# Side-chain requirements for a nanobody against an RNA polymerase delta factor

The site considered here, on the RNAP delta factor of Clostridiales Family XVII Incertae Sedis, poses a problem of mixed chemistry. Small hydrophobic side chains and aromatic rings lie among amides and arginines on a largely helical surface, so a binder must cover nonpolar patches while finding partners for the polar groups beside them. All structures and binding effects described below come from computation, not experiment.

Target sequence: MQVTDAAYEVLKEHGQPMEVQDLLDETLRKLGQDREARQVARIYTEINLDVRFQYRGNSMWGLKEWLPKSVAKGSTGRSGGYDDEENGDVEEDEG

Starting nanobody: QVQLVESGGGLVQAGGSLRLSCAASGNFSSVNIFGWYRQTPGSQRELVATILYGIGVFAGNTNYVDSVKGRFTISGDNAKNTVYLQMSSLKPEDTAVYYCNLLTIDRTTGKVELYWGQGTQVTVSS

In silico complex, binder last:
Amino acid sequence: MQVTDAAYEVLKEHGQPMEVQDLLDETLRKLGQDREARQVARIYTEINLDVRFQYRGNSMWGLKEWLPKSVAKGSTGRSGGYDDEENGDVEEDEG
Amino acid sequence: QVQLVESGGGLVQAGGSLRLSCAASGNFSSVNIFGWYRQTPGSQRELVATILYGIGVFAGNTNYVDSVKGRFTISGDNAKNTVYLQMSSLKPEDTAVYYCNLLTIDRTTGKVELYWGQGTQVTVSS
């Protein structure tokens, strides 16, 4: 089983973004490997390089396929809310 | 607790070069993965490059996303906890906020902590 396939399965089974420590720990568990610093570094690096994974902010990781195709179409109306979404963890995806 | 401070961003013409720096301060574990990410408005933060420290003689192992290979080079001064991103042959599509990132890995337990800088703007004009 490839490292990134194990991480993909972990996220699919979880069904929502996971904190990085939890994702790494469950991926190691699925691979039957100990939490050793070299393996942790390898898994993190491979996740970062694989296009299926997406960092979601606040140390959370998810699947790119979970991102909505949310194009905030030009008529944002007059609710006047540019600022708050921009400052926080941005969930306005262009994905 | 670790703090990351980026510098070196700015405005540059297409085809030009910039060098970004990221200085890390505070206490770290013995294994560290530094990275550069970039983000445009309305998009998610995306990886650019990583460099690994603290695992034996292989300090400085690097990885790049395909879109920057051959143009960008990540490097570091392991003794100063500083990493660099040398960017050359810049294109307008490289315009983004560039963030320094650090994952620290406890050598004994394998527990991680993730840190981000505040970002530095790079603007490439044509």

Residues are numbered sequentially along each chain, without an antibody numbering scheme. Target residues are always identified as such; all others belong to the binder.

In the starting model, CDR3 lies against target Gln21, Leu24, Arg35, Ala37, Val40, Ala41, Tyr44 and Ser59. CDR1 and CDR2 reach the same helical region, while the framework meets target Asn48, Leu49, Gln54, Tyr55 and Leu67. Each candidate is built on, and compared with, the running best, initially the starting design.

## 1. L103Y+L114M

For L103Y+L114M, the predicted verdict on binding is strongly unfavorable. In CDR3, Leu103 rests against target Tyr44 and Leu114 against target Ser59. The candidate cannot be placed reliably, so its new contacts are unknown, and neither the larger ring nor the more flexible methionine can be singled out.

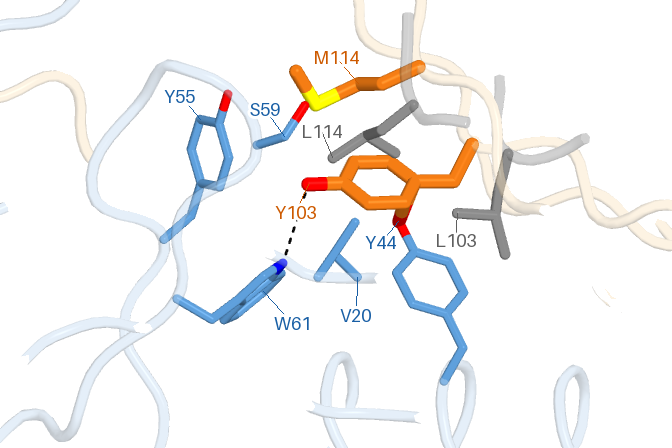
L103Y+L114M near target Tyr44, Tyr55 and Ser59, with old side chains gray, new ones orange and target residues blue. These views use one predicted model apiece and draw its polar contacts as dashes; only those that persist from model to model count as bonds in the text.

## 2. R107K+L114I

The binder is changed by R107K+L114I, and a large impairment of binding is predicted. Arg107 in CDR3 grazes target Ala37, whereas lysine makes no stable contact. Ile114 only brushes target Val20, Tyr44 and Ser59, perhaps because branching nearer the backbone fits less well. As the binder moves, Gly110 gains a backbone hydrogen bond to target Arg35, but framework Arg45 loses its own to target Gln54.

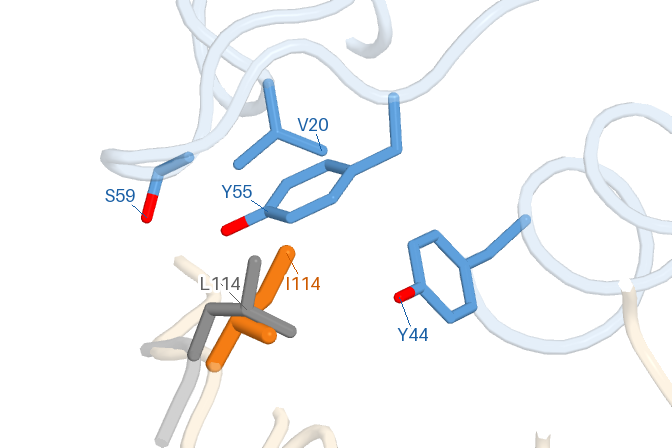
L114I beside target Val20, Tyr44, Tyr55 and Ser59.

## 3. D106F+V112I

The mutant D106F+V112I is computed to be strongly affinity-reducing. Asp106 in CDR3 is peripheral, skimming target Ala37, whereas Val112 contacts target Gln21 and Leu24 and forms a backbone hydrogen bond with that glutamine. No dependable complex emerges. Both mutations add bulk, which may disturb the loop.

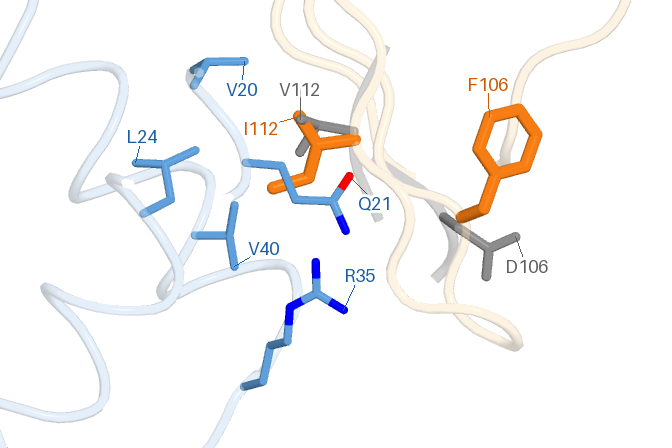
D106F+V112I with target Gln21, Leu24, Arg35 and Val40.

## 4. L52I+R107E

For L52I+R107E, the predicted call is essentially no change in binding. Residue 52 in CDR2 trades a faint contact with target Ala41 for one with target Thr45, and Glu107 grazes target Ala37 as arginine did. Framework Gln44 gains contact with target Val71. Neither mutated side chain engages firmly, consistent with the neutral result, and the starting design is retained.

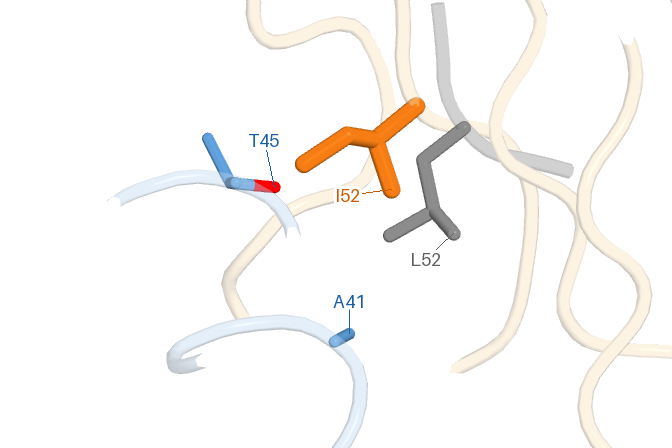
L52I beside target Ala41 and Thr45.

## 5. I33L+D106Y

If the binder takes on I33L+D106Y, its engagement is expected to be impaired. Leu33 in CDR1 keeps isoleucine's contacts with target Ala41 and Tyr44, while Tyr106 finds no steady partner. The binder resettles, gaining contacts with target Ala37, Ala41 and Asn48 but losing framework contacts with target Leu49 and Leu67 and the backbone hydrogen bond to target Gln54. These losses may outweigh the gains.

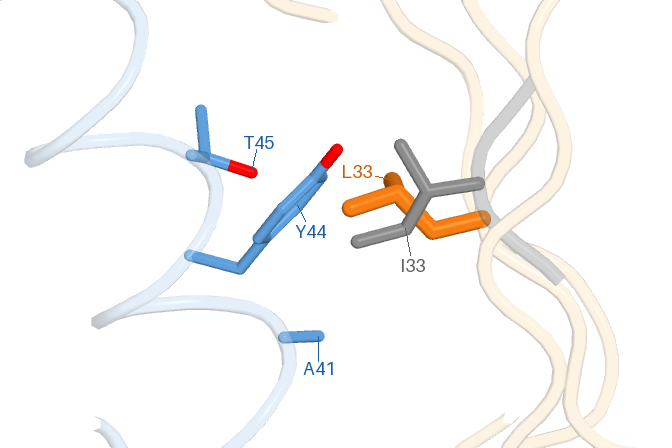
I33L against target Ala41, Tyr44 and Thr45.

## 6. L103T+L114F

L103T+L114F is predicted to weaken binding greatly. The leucine on target Tyr44 becomes smaller and more polar, and the leucine on target Ser59 becomes aromatic. The candidate has no credible placement; lost hydrophobic surface and crowding are both possible causes.

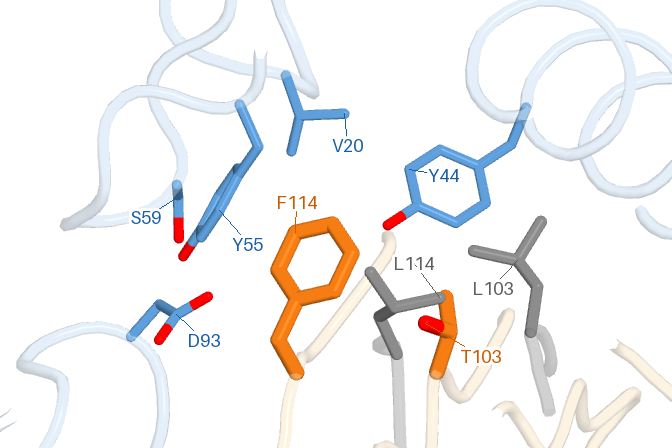
L103T+L114F near target Val20, Tyr44, Tyr55 and Ser59.

## 7. I105T+G110K

Considering I105T+G110K, the computed binding verdict is strongly unfavorable. Ile105 in CDR3 covers the nonpolar patch of target Ala37, Val40 and Ala41, while Gly110 lightly touches target Gln21, Arg35 and Val40. The complex is now uncertain. Threonine would bring a hydroxyl to the patch and lysine a positive charge near an arginine, either plausibly costly.

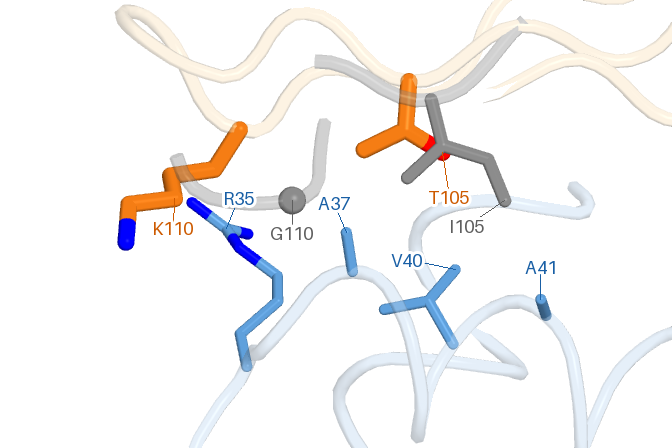
I105T+G110K laid onto the earlier design's pose, with target Arg35, Ala37, Val40 and Ala41.

## 8. I105F+L114V

With I105F+L114V in the binder, the model foresees a large impairment of binding. No trustworthy arrangement is obtained. Phenylalanine keeps position 105 hydrophobic but may be too bulky for the patch around target Val40, while valine may be too short to replace Leu114 at target Ser59.

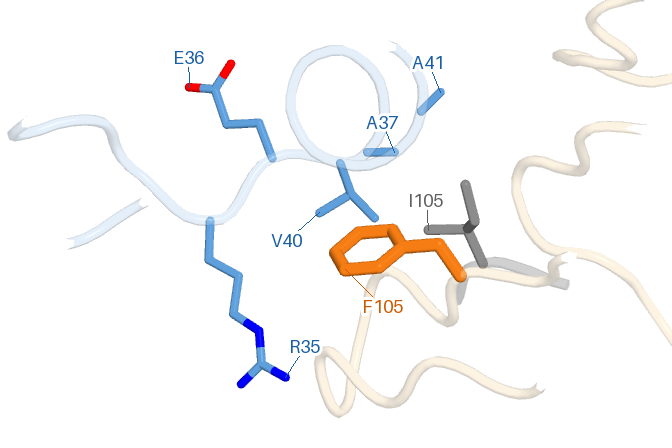
I105F beside target Ala37, Val40 and Ala41.

## 9. I105F+K111D

The mutant I105F+K111D is predicted to be strongly affinity-reducing. Lys111 in CDR3 only skims target Gln21 and Arg35. Aspartate might complement that arginine, but the binder cannot be positioned with confidence. A second such result with Phe105 casts suspicion on the ring without isolating it.

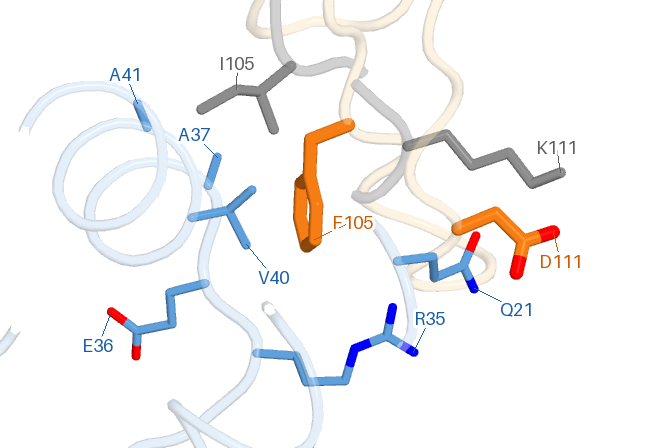
I105F+K111D with target Gln21, Arg35, Ala37 and Val40.

## 10. I105N+G110S

The predicted call on I105N+G110S is a large reduction in binding, with no well-defined complex. Asparagine would set an amide against target Ala37, Val40 and Ala41, whose side chains cannot form hydrogen bonds. Serine adds a small polar group near target Arg35, and its share of the effect is unknown.

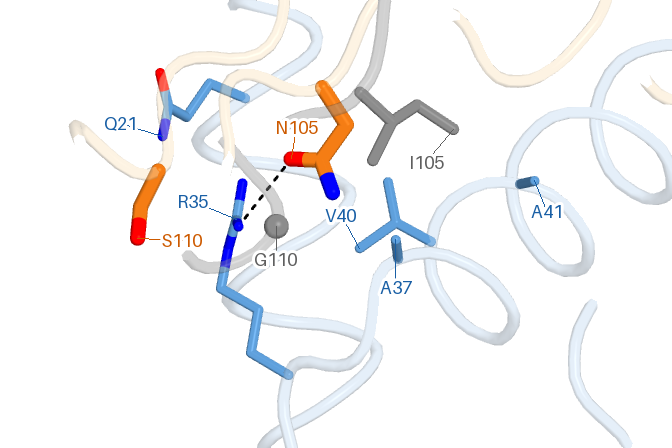
I105N+G110S with target Gln21, Arg35, Val40 and Ala41.

## 11. L103M+V112W

Should the binder adopt L103M+V112W, its engagement will likely be severely impaired. Methionine is a fairly conservative replacement on target Tyr44, but tryptophan demands far more room than valine at target Gln21 and Leu24. Crowding is plausible, although no reliable model of the complex is available to show it.

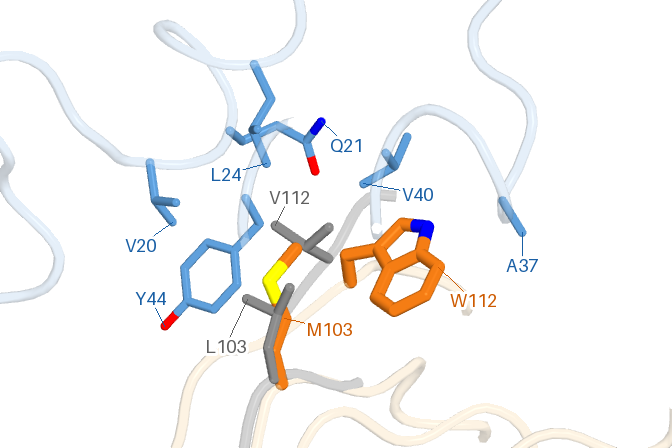
L103M+V112W laid onto the earlier design's pose, with target Gln21, Leu24 and Tyr44.

## 12. N101D+L103S

N101D+L103S greatly weakens predicted binding and leaves the binder's position unresolved. Both CDR3 residues engage target Tyr44, Asn101 by a hydrogen bond and Leu103 by nonpolar contact. Aspartate introduces a charge that may be costly to bury, while serine removes most of the surface covering the ring.

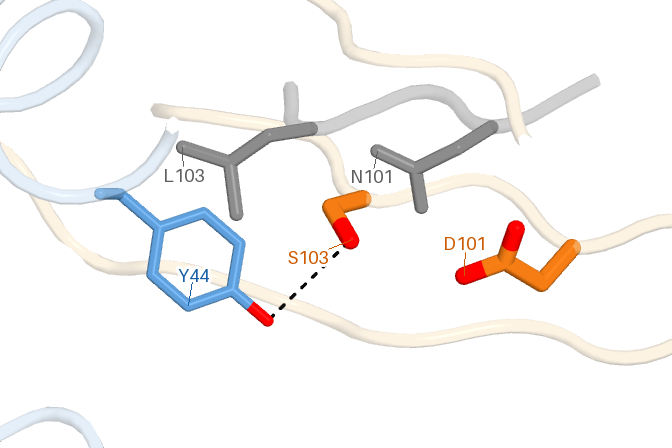
N101D+L103S beside target Tyr44.

## 13. I105Q+T109E

For I105Q+T109E, the modelled verdict on binding is strongly unfavorable, and no convincing complex forms. Glutamine again makes position 105 polar opposite target Val40. Thr109 in CDR3 meets target Arg35 through a backbone hydrogen bond, so an acidic side chain there need not point toward the positive charge.

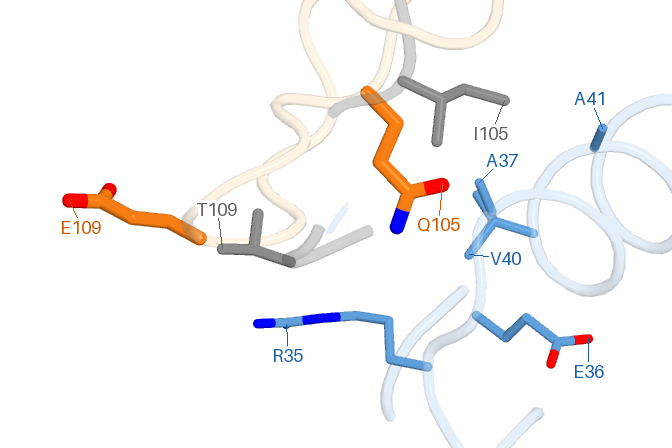
I105Q+T109E laid onto the earlier design's pose, with target Arg35, Ala37, Val40 and Ala41.

## 14. I33V+G110E

The binder is changed by I33V+G110E, and impaired binding is the expected consequence. Val33 preserves the contacts with target Ala41 and Tyr44. In place of glycine's light touch, Glu110 forms a salt bridge and a backbone hydrogen bond with target Arg35. However, the binder shifts and Thr109 loses its bond to that arginine, so the new pairing may merely displace an existing one.

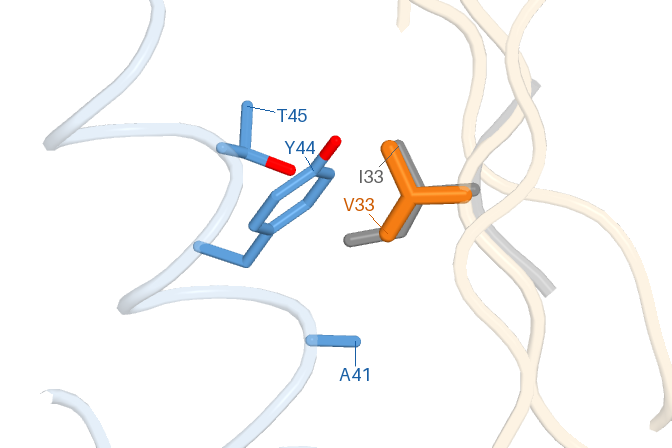
I33V near target Ala41, Tyr44 and Thr45, with the old binder laid onto the new pose.

## 15. R107M+T109Q

The mutant R107M+T109Q is classed by computation as strongly affinity-reducing, with no dependable placement. Arg107 only grazes target Ala37, and the bond from Thr109 to target Arg35 involves the backbone. These contacts do not readily explain so large an effect.

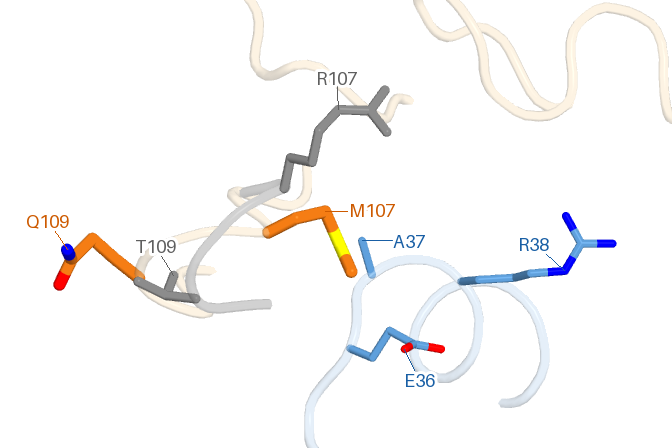
R107M+T109Q laid onto the earlier design's pose, with target Glu36, Ala37 and Arg38.

## 16. G54D+G110V

For G54D+G110V, the predicted call is enhanced binding. Gly54 in CDR2 has no stable contact, whereas Asp54 forms a salt bridge with target Arg38. As the binder adjusts, Val110 nestles against target Arg35, Glu36 and Val40 and makes a backbone hydrogen bond to target Gln21. Charge pairing and added nonpolar contact may both contribute. This candidate becomes the running best, and both mutations are carried forward.

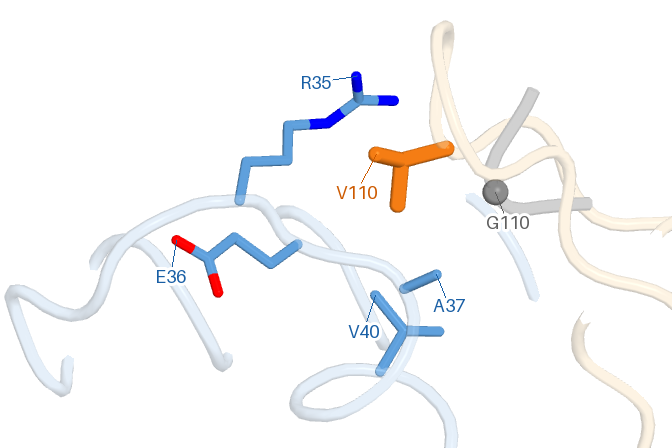
G110V against target Arg35, Glu36, Ala37 and Val40.

## 17. D54E+L114I

If the binder takes on D54E+L114I, its engagement is predicted to be impaired. Glu54 keeps the salt bridge with target Arg38. Leu114, which in the running best contacts target Tyr44 and Ser59, gives way to an isoleucine contacting target Val20 and Ser59, and the binder moves. Leaving the tyrosine may be the cost, though the longer acid could also contribute.

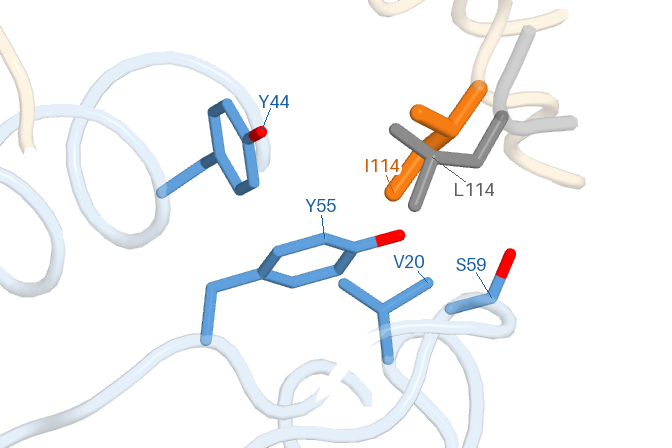
L114I with target Val20, Tyr44, Tyr55 and Ser59.

## 18. T50I+V110D

T50I+V110D is expected to weaken binding greatly. Thr50 in CDR2 brushes target Thr45; isoleucine contacts it fully, along with target Asn48, and Leu52 reaches target Arg38 as the binder shifts. Asp110 retains the bond to target Gln21 and adds a salt bridge and backbone hydrogen bond with target Arg35, but loses contact with target Glu36 and Val40. As with Glu110, Thr109 loses its hydrogen bond, suggesting that an acid here disturbs the loop.

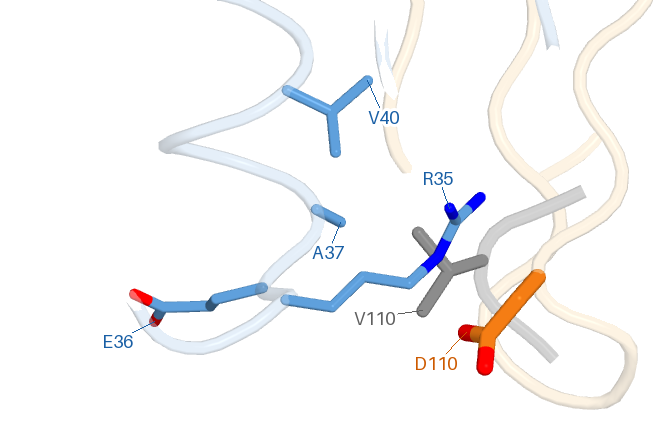
V110D beside target Arg35, Glu36, Ala37 and Val40.

## 19. I33V+R107E

Considering I33V+R107E, the predicted binding verdict is favorable. Val33 maintains the contacts with target Ala41 and Tyr44, while Glu107 replaces arginine's glancing contact with target Ala37 by a salt bridge to target Arg38. Glu107 makes no such bridge in candidate 4, so the altered binding geometry may be what brings it within reach. The two contributions are not separated, and both mutations are kept in the new running best.

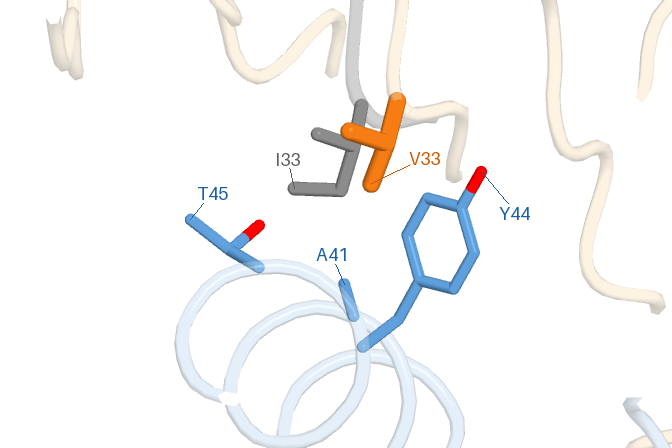
I33V beside target Ala41, Tyr44 and Thr45.

## The resulting design and what the target favors

The best design overall is candidate 19, carrying I33V+G54D+R107E+G110V. Its modelled interface is confident, and its predicted binding is far better than that of the starting nanobody.

Final sequence: QVQLVESGGGLVQAGGSLRLSCAASGNFSSVNVFGWYRQTPGSQRELVATILYDIGVFAGNTNYVDSVKGRFTISGDNAKNTVYLQMSSLKPEDTAVYYCNLLTIDETTVKVELYWGQGTQVTVSS

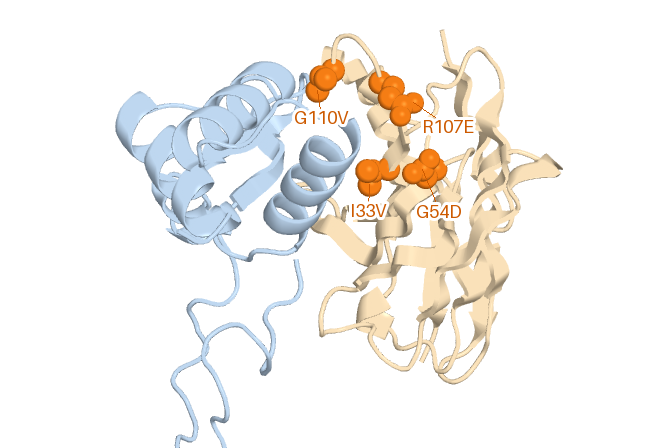
The whole final complex, with the target pale blue, the binder pale orange and side chains that differ from the start as orange spheres.

The predictions favor an aliphatic center bordered by selectively placed acids, although paired mutations make each positional preference an inference. Ile105 covers target Ala37, Val40 and Ala41. Val33, Leu103 and Leu114 surround target Tyr44, to which Asn101 hydrogen bonds, and Leu114 also reaches target Tyr55, Ser59 and Trp61. The framework extends this surface with hydrogen bonds from Tyr37, Arg45 and Trp116 to target Asn48, Gln54 and Tyr55, respectively.

The two target arginines appear to need different partners. Target Arg38 is best served by acids, Asp54 and Glu107. Around target Arg35 and Gln21, the models favor a compact hydrophobic valine at 110 and backbone hydrogen bonds from Thr109, Val110 and Val112.

The predictions argue against polar or aromatic residues at 105, replacing the leucines at 103 and 114, enlarging Val112, and placing an acid at 110, where the salt bridge comes with the loss of a neighboring hydrogen bond.